The target is an SH3b domain-containing protein from the bacterium Phreatobacter, and the binder is an antibody Fv made of a heavy chain (HC) and a light chain (LC). The site poses a mixed chemical problem: greasy and aromatic side chains sit close to acidic ones, with histidine, serine and glutamine between them. A binder has to cover the greasy parts while giving the polar and charged groups suitable partners. Which side chains manage both?

Every structure and every effect below is computed by a prediction model; none is measured. Residues are numbered straight along each chain.

Target sequence: MTRLPSHARRTALAAAVCALMGAASPAHAINAVCEVLPTSDGFAALRAGPSTDARLIARMKTGHSVHLRARNQGEVIRSGPWTQVIYWPNGELYIPSQPEFRTGQIGWVAQRLIGDCG
Starting binder, the first template: VH: QVQLKESGPGLVAPSQSLSITCTVSGFSITRAVLSWIRQPPGKGLEWLGVIVGKIRKNYNSAFLSRLSISKDNSKSQVFLKMNSLQTDDTAIYYCVRQQNSGNSVWGAGTTVTVSS VL: DVLMTQTPLSLPVSLGDQASISCRSSQSLLLSDGNNYLEWYLQKPGQSPQLLIYKGSNRASGVPDRFSGSGSGTDFTLKINRVEAEDLGLYYCFQILHFPWTFGGGTKLEIK

Backbone model:
């Protein structure tokens, strides 16, 4: 019975790496609103694709809200270290019931630059 | 660890105003989506309104202008005010954290009885 | 306002039965993002409602897999495979796409 669960040992090593790489766990994938975290430049880039080379859509200021985009099954849309979000100018937040929800800018942000999801 | 606790007056006379405070712990209400929902005795659930993010509010039009929702982010409190109470406003009033991703959490509710 | 029609209003069962509850909305709850903004709740006697299903078919955290939601647009179904005593109570569907947000009339799941 004694498994140091292979899951737990791998998790211990991954936990150290995850702490360095941020806290965007699958549990936060369901709760759709995160904050742009502090950066040296004061913003996080919203990009047209999941790459630092992709076209810049917006500079999202520290403290602004982003709405995670999810597939029909509730899965957050990700590509490697990038996640897809909806962002409204000036960091406004809208929900699907509000007409303004459809005016959001859809793009990709590096996962490490967003947090406090809830 | 997420908790919402409603605190209200219990008994209110007809024509008076209702004020209920929802005290929240375990998450920041600054970016939250928070609803008030009520349930009259022996009846179904009725949505009253929602406050979204910092200041955005939407109310059930059935309550017209007698309903107001506000919050104090620094105190982690959400407020419901309802004017001109009548006996059919007797209900359990719930504070609810709503998420568009399905992680709703409800308070235990507070019973308000409108009676002379 | 979006009318949410639940059937049946009362559903007597024996423990171990399969139960099925229908919710029909007067407007589509499917948004262009591919999501259905329909939730299912259980309210056990003396308790506040608890979320069972969100976005039409996703089980909320901690909800047993005997609960499943299906449907899209205007027609939704909650199924309980092998009803247990803890499943008894009032079931509500709730749409959160169109203001005002509206609940179905409820279905009482009870022992026959």
């Amino acid at each position: 019975m004694t498994r140091l669960p292979s899951h737990a040992r791998r998790t211990a090593l991954a936990a150290a790496v995850c702490a360095l790489m941020g806290a965007a766990s699958p549990a936060h994938a369901i709760n759709a609103v995160c904050e742009v975290l502090p950066t040296s430049d004061g913003f996080a880039a919203l990009r047209a694709g999941p790459s630092t080379d992709a076209r810049l859509i917006a500079r999202m200021k520290t403290g602004h809200s982003v709405h995670l985009r999810a597939r029909n099954q509730g899965e957050v849309i990700r590509s490697g270290p990038w996640t897809q979000v909806i962002y409204w100018p000036n960091g406004e937040l809208y929900i699907p019931s509000q007409p303004e929800f459809r005016t959001g800018q859809i793009g990709w942000v590096a996962q490490r630059l967003i947090g406090d999801c809830g | 660890q997420v908790q919402l606790k409603e605190s209200g007056p219990g008994l209110v006379a007809p024509s008076q105003s209702l004020s209920i405070t929802c005290t929240v712990s375990g998450f920041s209400i600054t970016r939250a989506v928070l609803s008030w929902i009520r349930q009259p005795p022996g009846k179904g659930l009725e949505w009253l309104g929602v406050i979204v993010g910092k200041i955005r509010k939407n109310y059930n039009s059935a309550f017209l202008s007698r309903l107001s929702i506000s919050k104090d982010n620094s105190k982690s409190q959400v407020f419901l005010k309802m004017n001109s109470l009548q006996t059919d406003d007797t209900a359990i009033y719930y504070c609810v954290r709503q998420q568009n991703s399905g992680n709703s959490v409800w308070g235990a509710g507070t019973t308000v009885t409108v009676s002379s | 306002d979006v009318l949410m029609t639940q059937t049946p209003l009362s559903l007597p069962v024996s423990l171990g039965d399969q139960a099925s509850i229908s919710c029909r909305s007067s407007q589509s709850l499917l948004l262009s993002d591919g999501n259905n903004y329909l939730e299912w709740y259980l309210q056990k006697p003396g308790q506040s409602p608890q979320l069972l299903i969100y976005k039409g078919s996703n089980r909320a955290s901690g909800v047993p897999d005997r609960f499943s939601g299906s449907g899209s647009g205007t027609d939704f179904t909650l199924k309980i495979n092998r009803v247990e005593a803890e499943d008894l109570g009032l079931y509500y569907c709730f749409q959160i796409l169109h203001f005002p947000w509206t609940f179905g009339g409820g279905t009482k799941l009870e022992i026959k």

Q: HC N100 sits in CDR-H3, the third heavy-chain loop. What does the mutation N100K do?

A: It is predicted to be very harmful, and the template stays as it is. In the template, N100 packs against the target's H67 and P96. With K100, the model no longer places the loop confidently, so no new contact can be trusted. A likely reason is that lysine's positive charge suits this spot poorly.

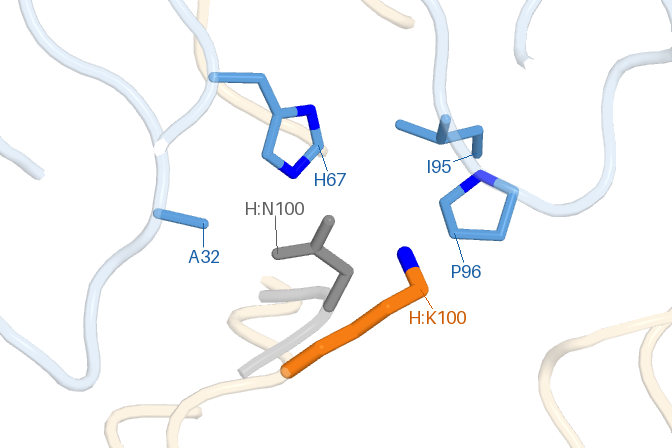
HC N100K beside the target's A32, H67, I95 and P96, with the variant laid onto the earlier pose; the old side chain is gray, the new one orange and the target's residues blue. Throughout, dashed lines are the polar contacts of just the one model drawn; the description keeps to bonds found in a majority of the models.

Q: Three positions further along CDR-H3 is HC N103. How does the candidate N103K fare?

A: It is predicted to impair binding, so the template is unchanged. N103 only grazes the target's I30, and K103 holds no lasting contact at all. Little contact is lost, so the contacts explain the result only in part; a charged side chain without a partner may be a cost.

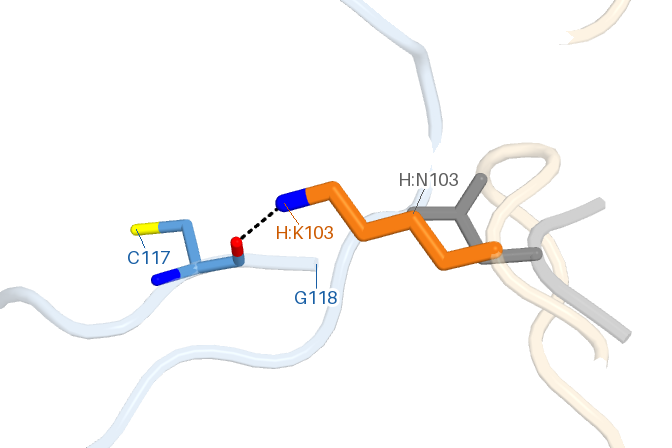
HC N103K near the target's C117 and G118, with the old binder laid onto the new pose.

Q: Now CDR-L3, the third light-chain loop, with two neighbors changed together: LC I96H/L97M. What follows?

A: Predicted affinity is lower, and the template is kept. H96 retains the hydrogen bond that I96 makes through its backbone to the target's S97. At 97, leucine packs on P96 and its backbone also bonds to S97; methionine keeps only faint touches on P96, S97 and R102. Elsewhere, LC Y54 loses its packing on I30. The weakened hold at 97 probably contributes, but the two mutations are not separated.

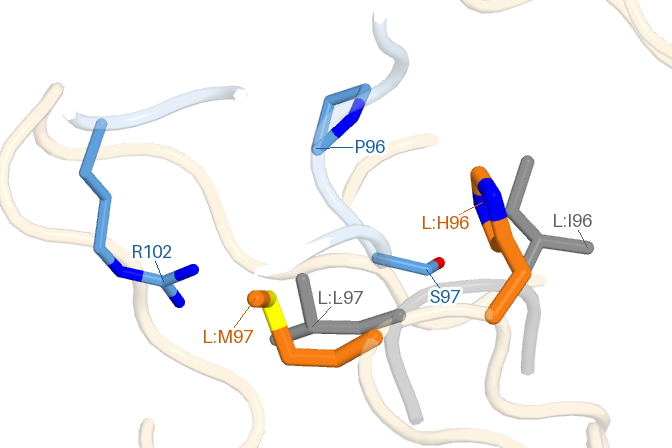
LC I96H/L97M beside the target's P96, S97 and R102.

Q: HC V52, in CDR-H2, is small and greasy. What if it becomes tyrosine, V52Y?

A: The candidate is predicted to impair binding, and V52 remains in the template. Valine packs on the target's L93 and I95. Tyrosine keeps I95 and gains packing and a hydrogen bond with Q98, but gives up L93. HC R56 also loses its hydrogen bond to Y94, and two light-chain packing contacts disappear, while LC L31 and Y54 each gain a contact. Tyrosine's bulk may be too much for this patch, so an extra hydrogen bond doesn't guarantee a better design.

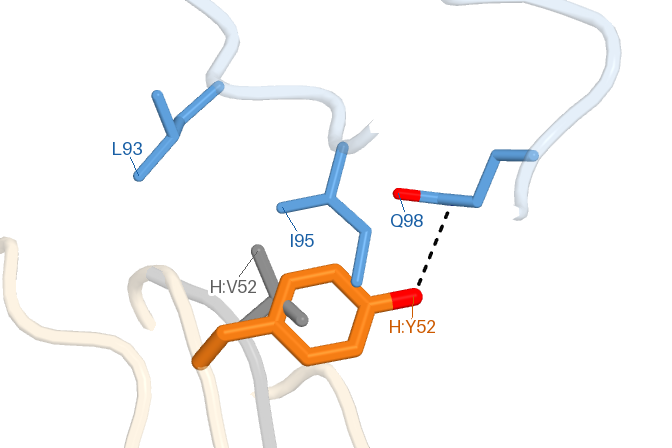
HC V52Y beside the target's L93, I95 and Q98.

Q: HC R31 lies in CDR-H1, and LC F99 in CDR-L3. What does the pair HC R31K/LC F99L do?

A: It is predicted to be harmful, and the template stands. R31 forms salt bridges with the target's E35 and D116 and packs on V33, E35 and S65. K31 keeps only E35. Meanwhile L99 still packs on S97 but loses Q98. Lysine has the same charge as arginine, yet here it reaches fewer partners. Either mutation could be responsible.

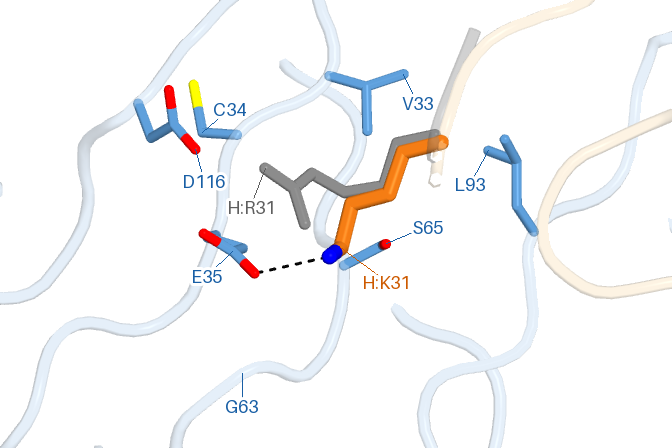
HC R31K near the target's V33, C34, E35, G63, S65, L93 and D116.

Q: Back in CDR-H3, HC S101 is a small polar residue. What does S101Y do?

A: It is predicted to improve binding, and Y101 enters the template. S101 barely reaches the target's I30 and N31, whereas Y101 packs on A70 and its side chain hydrogen-bonds to A70's backbone. The whole pose shifts: HC R97 gains a hydrogen bond to N31, while HC N100 loses P96, LC Y54 loses I30 and LC N58 loses Q73. Tyrosine's larger surface probably helps in this setting.

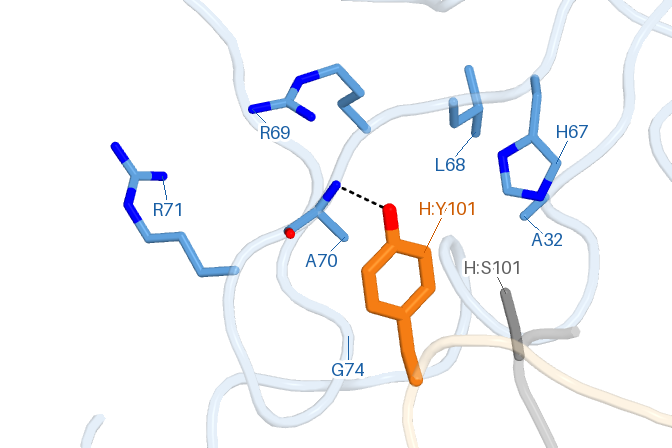
HC S101Y beside the target's A32, H67, L68, R69, A70, R71 and G74.

Q: Three positions change at once in the next candidate: HC Y101V/LC Y37I/LC L97N. LC Y37 is in CDR-L1. What is the result?

A: Predicted affinity is much lower, and the template is retained. Before the change, HC Y101 holds A70, LC Y37 packs on the target's P96, and LC L97 packs on P96 with a backbone hydrogen bond to S97. Afterwards the model is unsure where any of the three new residues sits. The candidate removes two aromatic rings and puts a polar side chain in a greasy contact, which plausibly hurts, but no single mutation can be blamed.

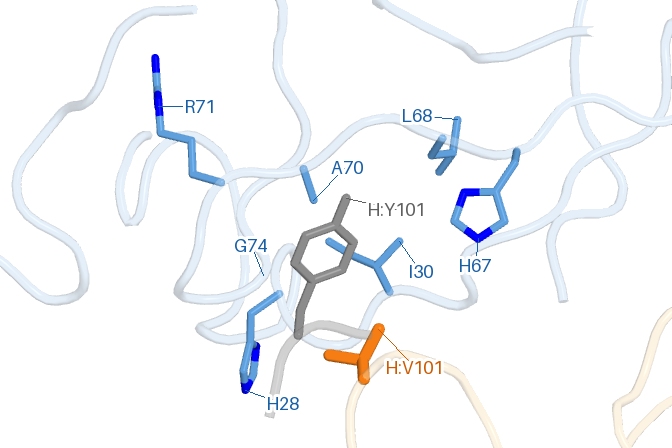
HC Y101V near the target's H28, I30, H67, L68, A70, R71 and G74.

Q: What if LC Y37 changes alone, and to another aromatic residue, Y37W?

A: The mutation is predicted to be harmless, with no real gain, so Y37 stays in the template. Both tyrosine and tryptophan pack on the target's P96. An aromatic ring seems to be what matters here, more than which one.

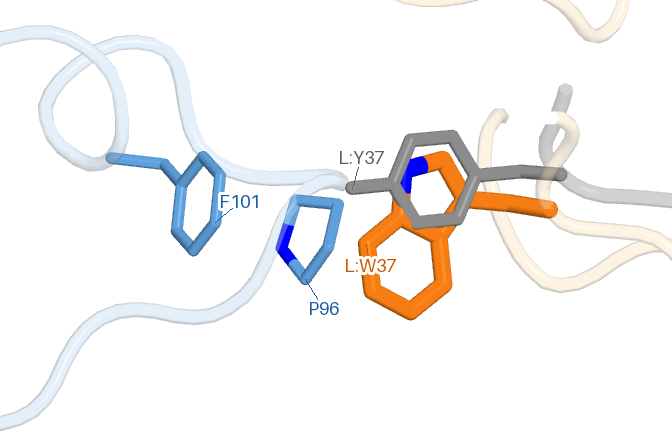
LC Y37W beside the target's P96 and F101.

Q: Next comes another trio: HC N100F/LC G34H/LC W101E, in CDR-H3, CDR-L1 and CDR-L3. Does it help or hurt?

A: It is predicted to improve binding, and all three mutations join the template. N100 had one hydrogen bond to the target's H67; F100 packs on H67, I86, W88, P96 and F101. Position 34 has no steady target contact before or after. E101 keeps the hydrogen bond to S97 but gives up packing on I95. HC G26 and S28 gain contacts with N31, D116 and C117, while LC I96, L97 and F99 lose contacts with S97. The greasy ring among greasy and aromatic neighbors is the likeliest benefit, though the trio was never split.

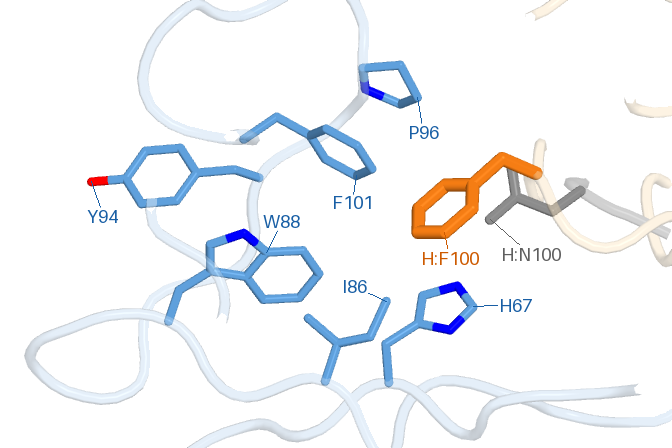
HC N100F among the target's H67, I86, W88, Y94, P96 and F101.

Q: HC N58 is in CDR-H2. What does N58Y change?

A: Almost nothing: it is predicted to be harmless, and the template keeps N58. Both residues hydrogen-bond to the target's Q98, and tyrosine adds packing on it. However, LC E101 loses its hydrogen bond to S97, which may offset that gain.

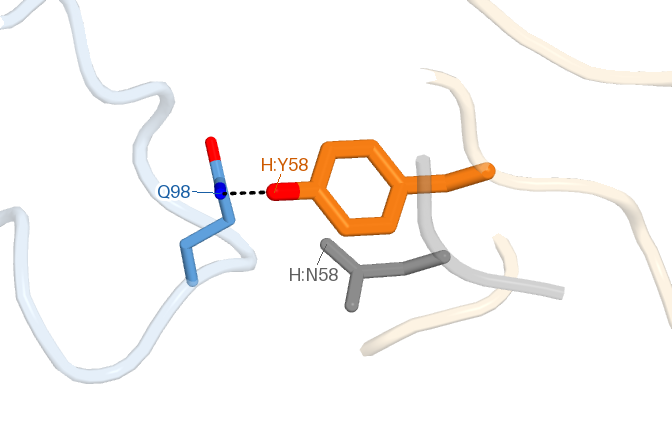
HC N58Y beside the target's Q98.

Q: The light chain has its own N58, in CDR-L2. What happens with LC N58E?

A: Predicted affinity is about the same, and the template does not change. Asparagine and glutamate alike only brush the target's N72. Nearby, LC S61 gains packing and a hydrogen bond with H28, while LC R59 loses its backbone hydrogen bond to N72. A side chain with so little contact probably has little influence.

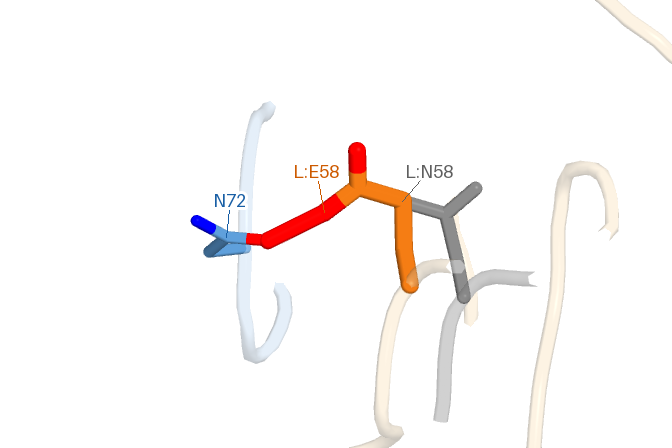
LC N58E beside the target's N72.

Q: Consider HC R31L/HC Y101R/LC A60R, which touches CDR-H1, CDR-H3 and CDR-L2. What is the effect?

A: The candidate is predicted to be very harmful, and the template is kept. L31 packs on the target's V33, C34 and E35 but loses R31's salt bridges to E35 and D116 and its hydrogen bonds to G63 and S65. R101 trades Y101's contacts with H67, R69 and I86 for I30, N31 and A70. R60 loses the backbone hydrogen bond that A60 makes to Q73. Adding positive charge near the target's own R69 may hurt, but the three effects cannot be told apart.

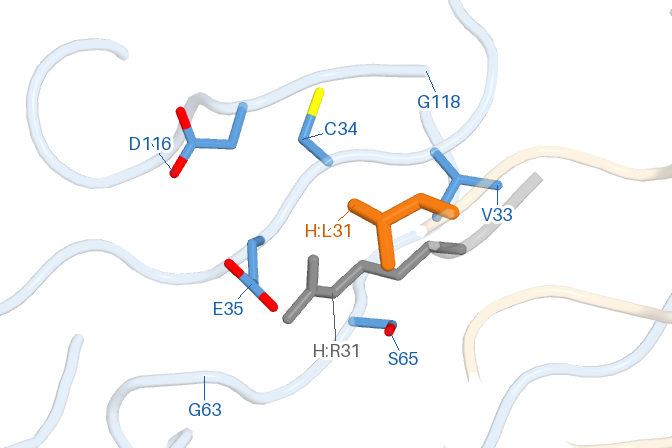
HC R31L near the target's V33, C34, E35, G63, S65, D116 and G118.

Q: And HC R31I/Y101S, which again changes positions 31 and 101?

A: It is predicted to improve binding, and both mutations enter the template. I31 packs on V33, C34 and E35, just as L31 did, and likewise lacks the salt bridges. S101 packs on H67 and hydrogen-bonds to it, and HC N103 now packs on A29. So losing the salt bridges need not be ruinous, perhaps because a greasy side chain suits V33. The two mutations remain unseparated.

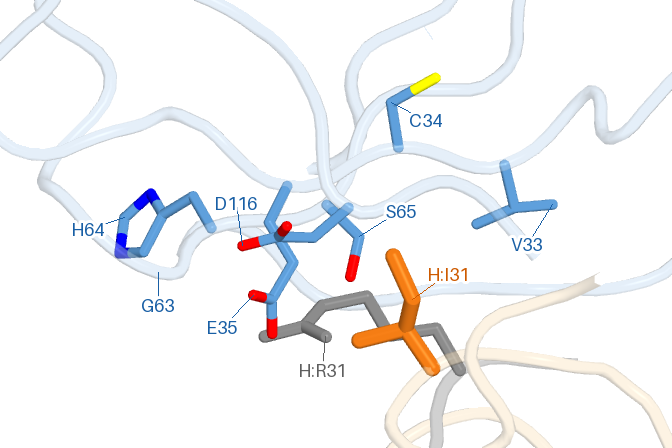
HC R31I near the target's V33, C34, E35, G63, H64, S65 and D116.

Q: HC T30 is next door in CDR-H1. What if it becomes glycine, T30G?

A: The mutation is predicted to be harmless, and T30 stays. Threonine merely skims the target's E35, and glycine has no steady contact. HC S28 gains a side-chain hydrogen bond to the backbone of D116, but this brings no clear benefit.

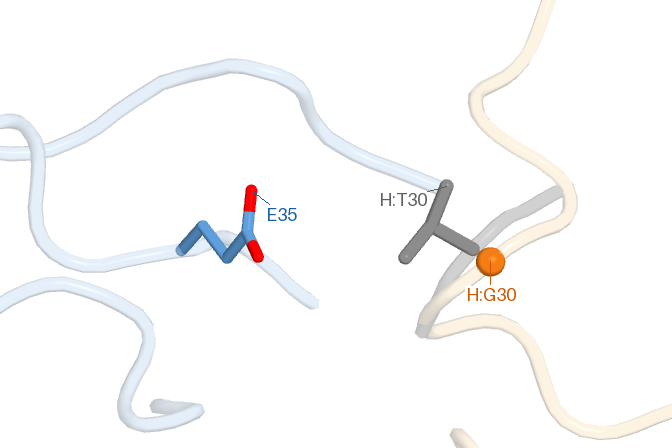
HC T30G beside the target's E35.

The overall best is therefore the template with HC R31I/Y101S, predicted to bind far better than the start. Compared with the start, it carries HC R31I, HC N100F, LC G34H and LC W101E; HC 101 is back to its original serine.

Final binder: VH: QVQLKESGPGLVAPSQSLSITCTVSGFSITIAVLSWIRQPPGKGLEWLGVIVGKIRKNYNSAFLSRLSISKDNSKSQVFLKMNSLQTDDTAIYYCVRQQFSGNSVWGAGTTVTVSS VL: DVLMTQTPLSLPVSLGDQASISCRSSQSLLLSDHNNYLEWYLQKPGQSPQLLIYKGSNRASGVPDRFSGSGSGTDFTLKINRVEAEDLGLYYCFQILHFPETFGGGTKLEIK

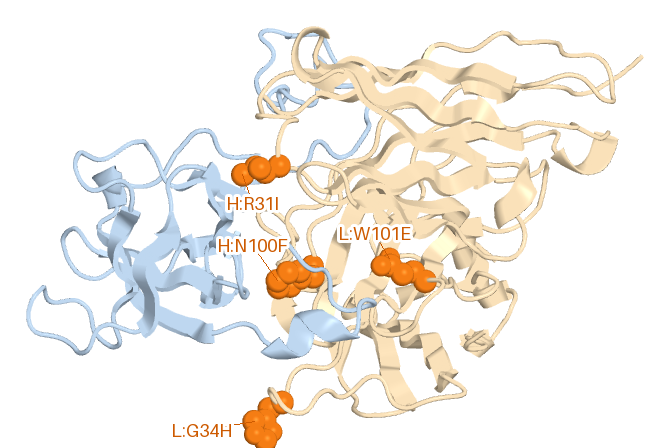
The whole final complex, with the target pale blue, the binder pale orange and the side chains that differ from the start as orange spheres.

What does this target want from a binder? The predictions favor a greasy core. HC V33 and V52 cover L93 and I95, and at 52 compact valine is preferred to tyrosine. HC 100 favors an aromatic ring near H67, I86, P96 and F101, and disfavors lysine; the ring's benefit comes from a trio. LC 37 accepts tyrosine or tryptophan against P96, and LC L97 is best left as leucine, though its replacements were tested only in company.

Around that core, polar partners matter. HC R56 pairs with E92, HC N58 bonds to Q98, and LC E101 bonds to S97. HC 31 can be arginine or, alongside S101, isoleucine. HC 101 depends on its surroundings: tyrosine helps the early template, serine the later one. The predictions advise against lysine at HC 100 or 103, and give reason for caution about arginine at HC 101. Sites that only graze the target, such as HC T30 and LC N58, offer little to gain.